User: A methionine at the very start of the target chain lies in this binding site. The target is a putative signal transduction protein with CBS domains from Catenulispora, and the binder is an antibody Fv. How do they meet?

Target: MVTVRDVMTEAPKSVLESDNLVHVARVMRDEDVGCVPVVDDTGRLVGMLTDRDLVVEAMAASDDPTLRQAGELMRGDIHSVDADAPVTHVVETMGRQRVRRLPVVAAGKLVGVVGVADLAKNLPTAAVGELMALISKSGHKDKLP

Starting binder: VH: QVQLQESGPGLVKPSETLSLTCTVSGFSVSNYYLHWVRQAPGKGLEWLGVIDNNGKSNYNTPFTSRLTISVDTSKNQFSLKLSSVTAADTAVYYCARELIGYLDHWGQGTLVTVSS VL: EIVLTQSPDFQSVTPKEKVTITCRASQSVDNRLHWYQQKPDQSPKLLIKHASTLLSGIPSRFSGSGSGTDFTLTINSLEAEDAATYYCQQYSSLLFTFGQGTKLEIK

The predicted pose of the binder on its target:
């Protein structure tokens, strides 16, 4: 059986809680991603930030992005998957949270990231189809890529 | 329509190998994870194992030494072999398909009796 | 290795009563708990996926709730056709496990 570790992208780019929002935006741009994990100084996953968070929560509030820190803006109700879990846990979690990428942890530390493209290469077509159906449902508070 | 149907001998002698085939229609065996589940008369459901879309199997712990699940993509079938059977292996055997951690379609089941 | 324990094992029920069946997991399974109905001499049928999501075509009198370790299947006005055995199931450690089953009979 395929685990999350088998399909994940290792060594993901992340930001520290103390990084300012300009640095966060540069990481998103340079990595061509809409979200980044936030880690503490030991590498533990502590939050997530999205490009929507930067626009809606910081820019719309007229925050100075050179002063505002990732840890102040990040969502702490993060959802991750364990690296040694069955890959189907990714599908369920992505569908329930309506996200296209999830951080992967081992013992709380960030070890990877898994996205829909990783799943499409490694999962049965039916499971990917169900995932796409679940992600496509919309809500006022749901996040979509 | 999605269908799964078990076939094979209904009677198997002790110490021999129980062999069943699941023939499916309405989907390809390569697009789903595929399972075998059994139920002894008057008892609950017992999971036997799964085969993934790459042909890799995972078996329930008591069966790791006796069970083989295989897939034949060209016939749109998958199969079960359980070696060294005893009367305790008498059960209804079901094939089923998995979507994301649950079994959304099941076969009708076939009774296999292990008896001299 | 996650064990699912259902309660009760057996219940004799009167039509139109509310029936509650529980499933307890030995470790958290988040919401990855599913319910099946097996009528006499039939194969199991998936009723509820992910603790609370009712499959298409399943009557609204069925509902599921819970997360983590404690889960409940509720039938809010039992009908005679609901006489069956009900199983919970999870998949969290590369092994599928079923609860031992709860048999409902009509008085």
């Amino acid at each position: 059986m395929v685990t999350v570790r088998d399909v994940m992208t290792e060594a993901p780019k992340s930001v520290l809680e103390s990084d300012n929002l300009v640095h966060v935006a540069r990481v998103m741009r340079d990595e061509d991603v809409g979200c980044v994990p936030v880690v503490d100084d030991t590498g533990r996953l502590v939050g997530m930030l999205t490009d929507r968070d930067l626009v809606v929560e910081a820019m719309a509030a007229s925050d100075d992005p050179t002063l505002r820190q990732a840890g102040e803006l990040m969502r702490g109700d993060i959802h991750s998957v364990d690296a040694d879990a069955p890959v189907t846990h990714v599908v369920e979690t992505m569908g329930r949270q309506r996200v296209r990428r999830l951080p992967v942890v081992a013992a709380g530390k960030l070890v990877g990231v898994v996205g829909v493209a990783d799943l499409a290469k490694n999962l049965p077509t039916a499971a990917v189809g169900e995932l796409m159906a679940l992600i496509s449902k919309s809500g006022h508070k749901d996040k979509l890529p | 329509q999605v269908q799964l149907q078990e076939s094979g001998p209904g009677l198997v002698k002790p110490s021999e190998t129980l062999s069943l085939t699941c023939t499916v229609s309405g989907f390809s065996v390569s697009n789903y994870y595929l399972h075998w589940v059994r139920q002894a008369p008057g008892k609950g459901l017992e999971w036997l194992g799964v085969i993934d879309n790459n042909g890799k199997s995972n078996y329930n712990t008591p069966f790791t030494s006796r069970l083989t699940i295989s897939v034949d993509t060209s016939k749109n079938q998958f199969s079960l072999k359980l070696s060294s059977v005893t009367a305790a292996d008498t059960a209804v055997y079901y094939c089923a398909r998995e979507l994301i951690g649950y079994l959304d379609h099941w076969g009708q089941g076939t009774l296999v009796t292990v008896s001299s | 290795e996650i064990v699912l324990t259902q309660s009760p094992d057996f219940q004799s029920v009167t039509p139109k009563e509310k029936v509650t069946i529980t499933c307890r997991a030995s470790q958290s399974v988040d919401n990855r708990l599913h319910w099946y109905q097996q009528k006499p001499d039939q194969s199991p049928k998936l009723l509820i996926k992910h603790a609370s999501t009712l499959l298409s075509g399943i009557p609204s009198r069925f509902s599921g709730s819970g997360s983590g370790t404690d889960f409940t299947l509720t039938i809010n006005s039992l009908e005679a056709e609901d006489a069956a055995t009900y199983y919970c199931q999870q998949y969290s450690s590369l092994l599928f496990t079923f609860g031992q089953g709860t048999k409902l009979e009509i008085k």

Model: That methionine, Met1, rests against H:Tyr33, H:Val50, H:Asp52, H:Asn58 and L:Leu94. H: and L: mark the binder's heavy and light chains, each numbered sequentially, and unprefixed residues are the target's. The heavy chain also covers Pro124 and Ala126, while the light chain faces Pro86, His89 and Glu92. All structures and binding changes here are computed, not measured. Each candidate is compared with the template, the best design so far.

User: Would H:N31A likely compromise the binder's hold on the target?

Model: Unlikely; the hold is predicted to tighten. This CDR-H1 position hydrogen-bonds to Ala126 backbone to backbone, so alanine keeps the bond. H:Tyr33 also gains contact with Thr88, though the contacts offer no clear reason for the improvement. This candidate becomes the template.

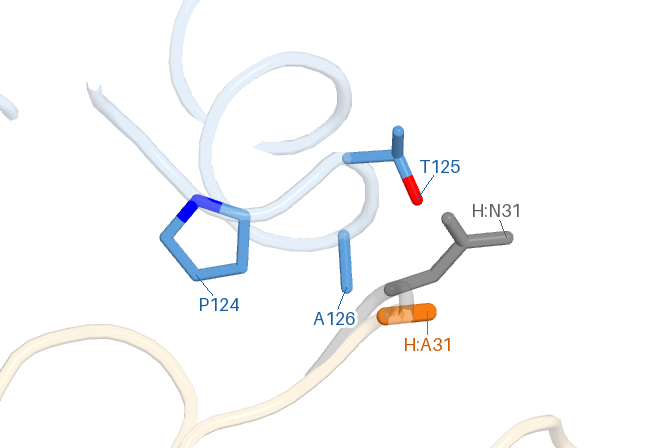
H:N31A beside Pro124, Thr125 and Ala126, with the old side chain gray, the new one orange and target residues blue. Throughout, dashed lines are the polar contacts of just the one model drawn; the text follows the consensus of the predictions, so the two can differ.

User: Does H:G101H hurt binding?

Model: Yes, predicted binding suffers badly. The CDR-H3 glycine only grazes Thr88, and with histidine the complex cannot be modelled reliably. There may be too little room for a ring.

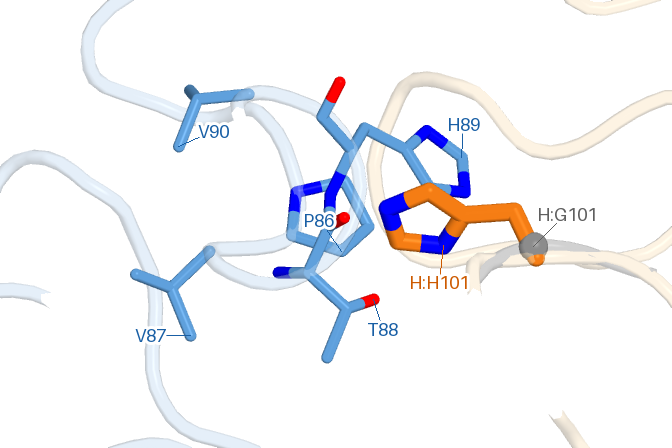
H:G101H laid onto the template's pose, near Val87, Thr88 and His89.

User: Say we put in L:R32W. Gain, loss, or no real change?

Model: No real change is predicted, so the template stays. Its CDR-L1 arginine lies against His89 and hydrogen-bonds to Thr93. Tryptophan gives up that bond and covers His89 and Glu92, while H:Tyr33 leaves Thr88. The new packing may roughly repay what is lost.

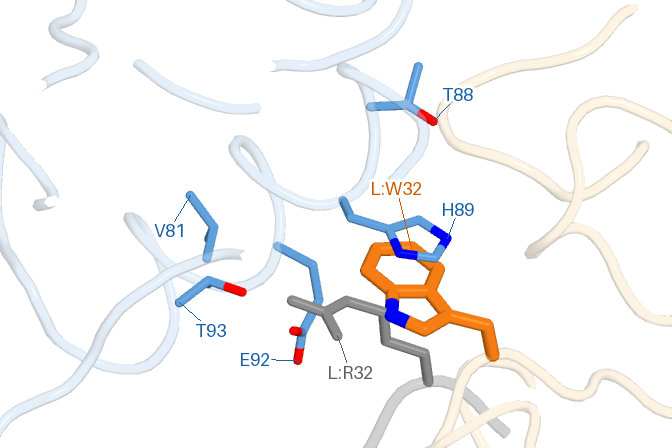
L:R32W with His89, Glu92 and Thr93.

User: Tell me what L:R32H does to affinity.

Model: It raises predicted affinity. As with tryptophan, the ring meets His89 and Glu92, and both the Thr93 bond and the H:Tyr33 contact with Thr88 go. Histidine, however, also hydrogen-bonds to His89, which plausibly makes the difference. The replacement joins the template.

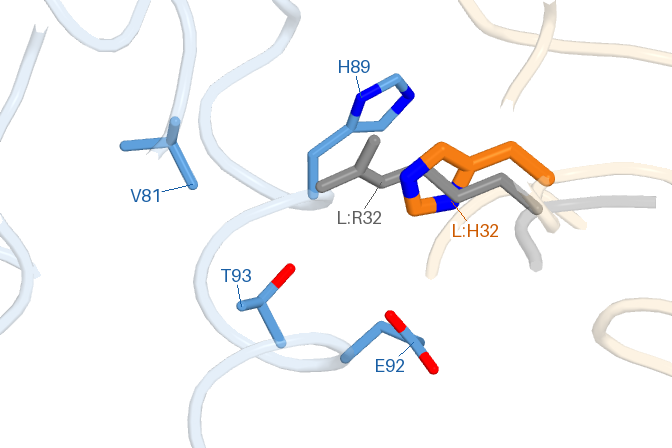
L:R32H beside His89, Glu92 and Thr93.

User: Would L:Y91S likely loosen the hold?

Model: Unlikely; the modelled hold stays about the same. Serine loses the CDR-L3 tyrosine's packing against Pro86 but preserves its backbone hydrogen bond to His89. H:Asp52 gains a bond to the Met1 backbone, perhaps compensating. The template keeps tyrosine.

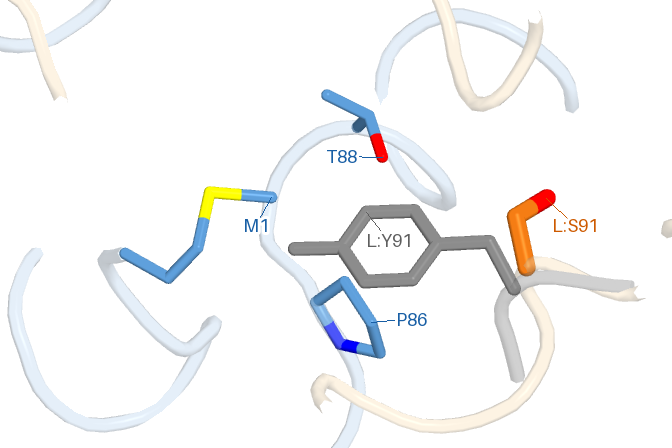
L:Y91S with Met1, Pro86 and Thr88.

User: Does combining H:A31S, L:H32W and L:S92E hurt binding?

Model: Yes, by a large predicted margin. H:Ser31 retains the backbone bond to Ala126, and L:Trp32 stays against His89 and Glu92 but loses the hydrogen bond to His89. In CDR-L3, where serine only skims the target, L:Glu92 now presses on His89 and bonds to it. H:Tyr33 regains Thr88. The larger side chains may crowd His89, but no single replacement can be blamed.

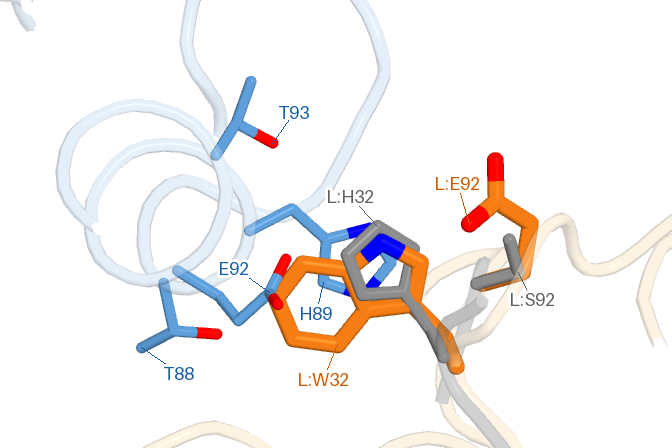
L:H32W and L:S92E around Thr88, His89 and Glu92.

User: Suppose we introduce H:L99F, L:H32F and L:Y91E. Gain, loss, or neither?

Model: A large predicted loss. In the template, H:Leu99 of CDR-H3 lies against Ala126 and Glu130, L:His32 bonds to His89, and L:Tyr91 covers Pro86. The candidate has no trustworthy pose, so its contacts cannot explain the result. A charge beside nonpolar Pro86 is one possible cost.

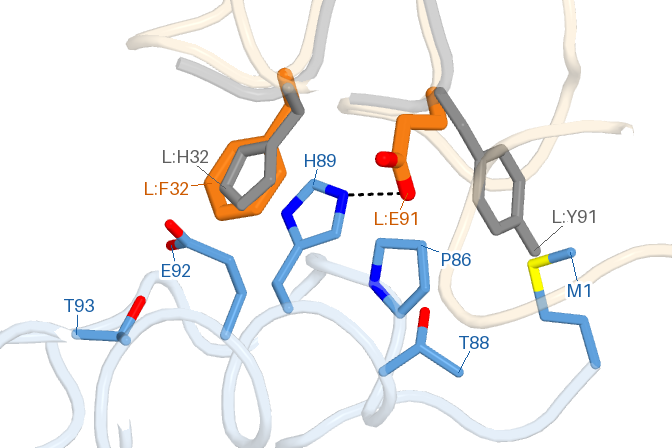
L:Y91E and L:H32F near Pro86, His89 and Glu92.

User: What does H:G101Y do to affinity?

Model: It sharply lowers predicted affinity. Glycine's light touch on Thr88 again gives way to an uncertain binding geometry. With histidine and tyrosine faring alike, CDR-H3 probably needs either glycine's small size or the backbone shapes it allows.

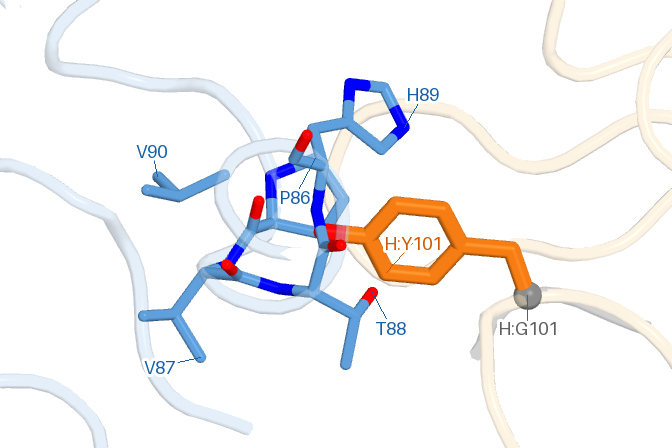
H:G101Y laid onto the template's pose, beside Val87, Thr88 and His89.

User: Would H:A31S, L:H32R and L:Y91S together compromise the hold?

Model: Yes, a weaker hold is expected. H:Ser31 adds a hydrogen bond to Thr125, and L:Arg32 bonds to His89 and Thr93 and forms a salt bridge with Glu92, but sits near the like-charged Arg96. L:Ser91 keeps its backbone bond while losing Pro86, and L:Leu94 loses a contact with Thr3. Since histidine outranks arginine in the earlier comparison and L:Y91S alone is neutral, L:H32R is the likeliest cause, despite its added polar contacts.

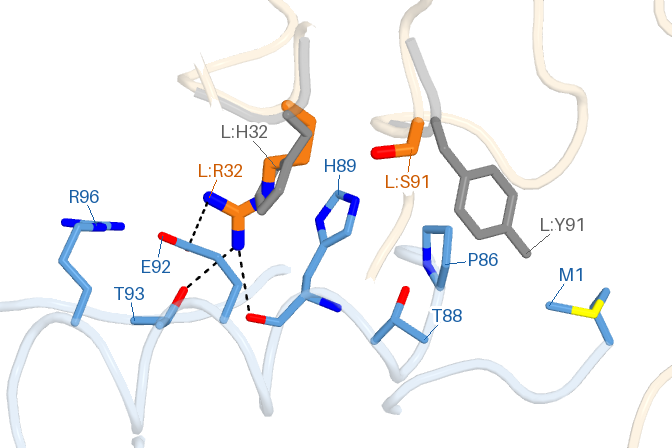
L:H32R and L:Y91S with Pro86, His89, Glu92, Thr93 and Arg96.

User: Does the set H:N53Q, L:N31R and L:S92G hurt binding?

Model: No, it is predicted to help. In CDR-H2, the longer H:Gln53 stays against Pro124 and reaches the Asn122 backbone with a hydrogen bond. In CDR-L1, L:Arg31 turns a hydrogen bond with Glu92 into a salt bridge, while lying against Arg96 despite their shared charge. L:Gly92, like the serine, hardly meets the target. The new bond and bridge may both contribute, but neither is tested alone. All three replacements enter the template.

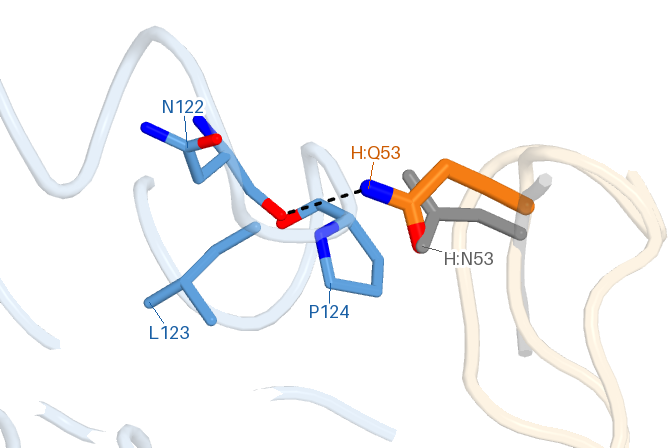
H:N53Q beside Asn122, Leu123 and Pro124.

User: Say we engineer in H:A31S, H:L99F and L:H32F. Gain, loss, or no real change?

Model: A computed loss. H:Ser31 adds its bond to Thr125, and H:Phe99 touches Ala126 and Glu130 as leucine does. L:Phe32 keeps the ring packing but cannot hydrogen-bond to His89, and framework residue L:Lys49 loses its salt bridge with Glu130. Either missing interaction could matter.

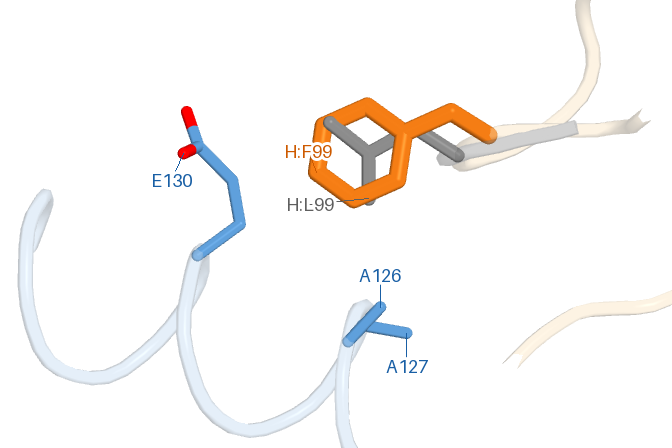
H:L99F with Ala126, Ala127 and Glu130.

User: Tell me how L:L94R affects affinity.

Model: Predicted affinity falls. In the template, this CDR-L3 leucine nestles against Thr3 and Pro86, whereas arginine merely brushes Thr3. A long, charged side chain seems a poor substitute for compact nonpolar packing here.

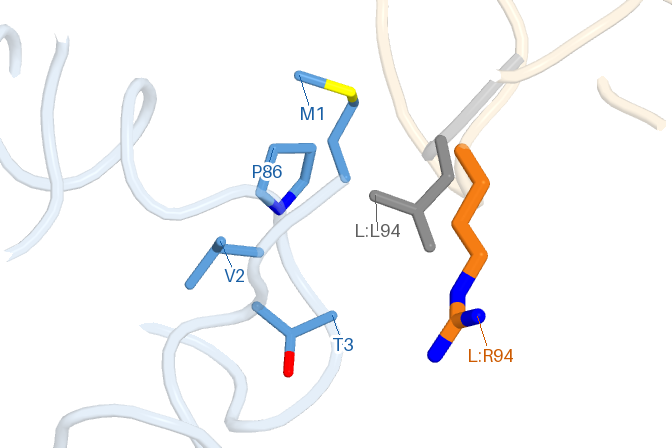
L:L94R near Met1, Thr3 and Pro86.

User: Is L:H50R likely to weaken the hold?

Model: Yes, the modelled hold weakens. Histidine and arginine both lie against Glu92 from CDR-L2, and arginine forms no salt bridge there. H:Gln53 gains a bond to the Leu123 backbone, but the bridge from L:Lys49 to Glu130 disappears. The added positive charge may displace the neighbouring lysine.

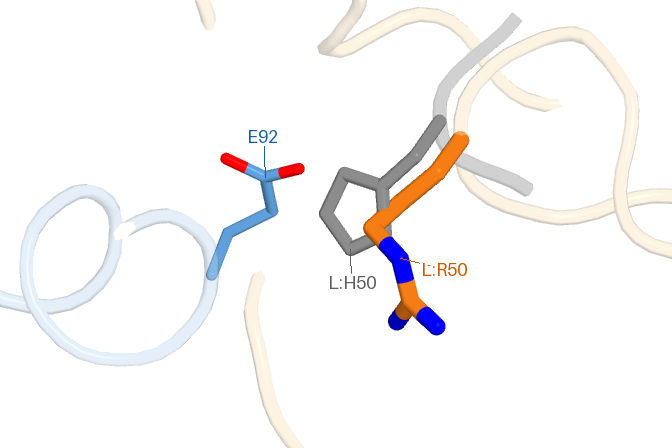
L:H50R beside Glu92.

User: Does H:I100F hurt binding?

Model: Yes, severely, according to the prediction. The template's CDR-H3 isoleucine sits on Thr88 and Val91. Phenylalanine keeps Val91 but trades Thr88 for Ala127 and Glu130, and L:Lys49 again loses its bridge. H:Leu99 gains Ala127 and H:Gln53 bonds to the Leu123 backbone, apparently without compensating. The ring may intrude where Glu130 would meet the lysine.

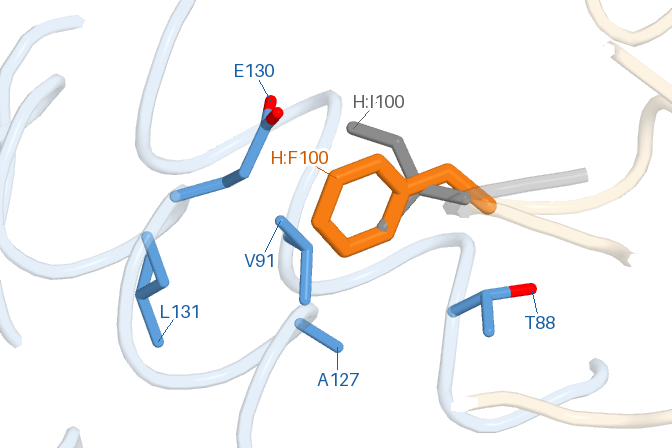
H:I100F among Thr88, Val91, Ala127 and Glu130.

User: Say we make H:S30A. Gain, loss, or neither?

Model: Neither; predicted binding is essentially unchanged. This CDR-H1 position makes no lasting target contact as serine or alanine, which probably explains it. The template keeps serine.

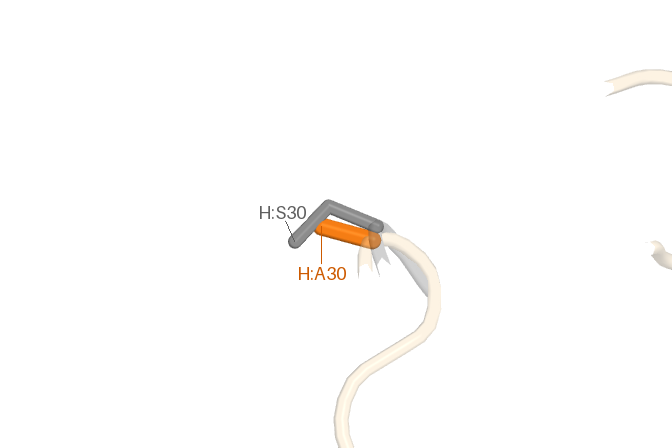
H:S30A, with no target residue close enough to draw.

User: Which design ranks best overall?

Model: The template carrying H:N31A, H:N53Q, L:N31R, L:R32H and L:S92G. Its predicted binding is far better than the start's, and its interface is modelled with confidence.

Final binder: VH: QVQLQESGPGLVKPSETLSLTCTVSGFSVSAYYLHWVRQAPGKGLEWLGVIDQNGKSNYNTPFTSRLTISVDTSKNQFSLKLSSVTAADTAVYYCARELIGYLDHWGQGTLVTVSS VL: EIVLTQSPDFQSVTPKEKVTITCRASQSVDRHLHWYQQKPDQSPKLLIKHASTLLSGIPSRFSGSGSGTDFTLTINSLEAEDAATYYCQQYGSLLFTFGQGTKLEIK

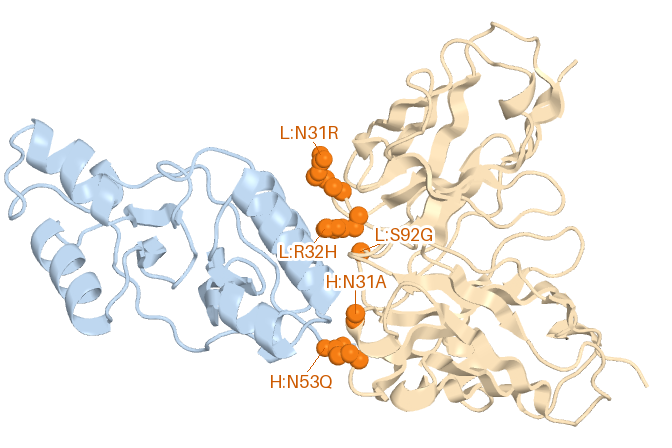
The whole final complex, with the target pale blue, the binder pale orange and side chains that differ from the start as orange spheres.

User: What does this target want from a binder?

Model: The predictions favor aliphatic side chains at H:Ile100, against Thr88 and Val91, and at L:Leu94, against Thr3 and Pro86. Around them, H:Tyr33, H:Val50 and H:Asn58 cover Met1, while H:Tyr32 and H:Leu99 cover Ala126. Where the hydrogen bond comes from the backbone, small residues suffice: H:Ala31 is favored and L:Ser91 tolerated.

Among polar contacts, they favor a compact hydrogen-bonding ring at L:His32, facing His89. They also favor, as a set, H:Gln53 reaching Asn122, L:Arg31 pairing with Glu92, and a minimal L:Gly92. The bridge from L:Lys49 to Glu130 looks worth protecting, since every candidate that loses it ranks lower.

They argue against rings in place of H:Gly101 or H:Ile100, and against arginine in place of L:Leu94 or L:His50.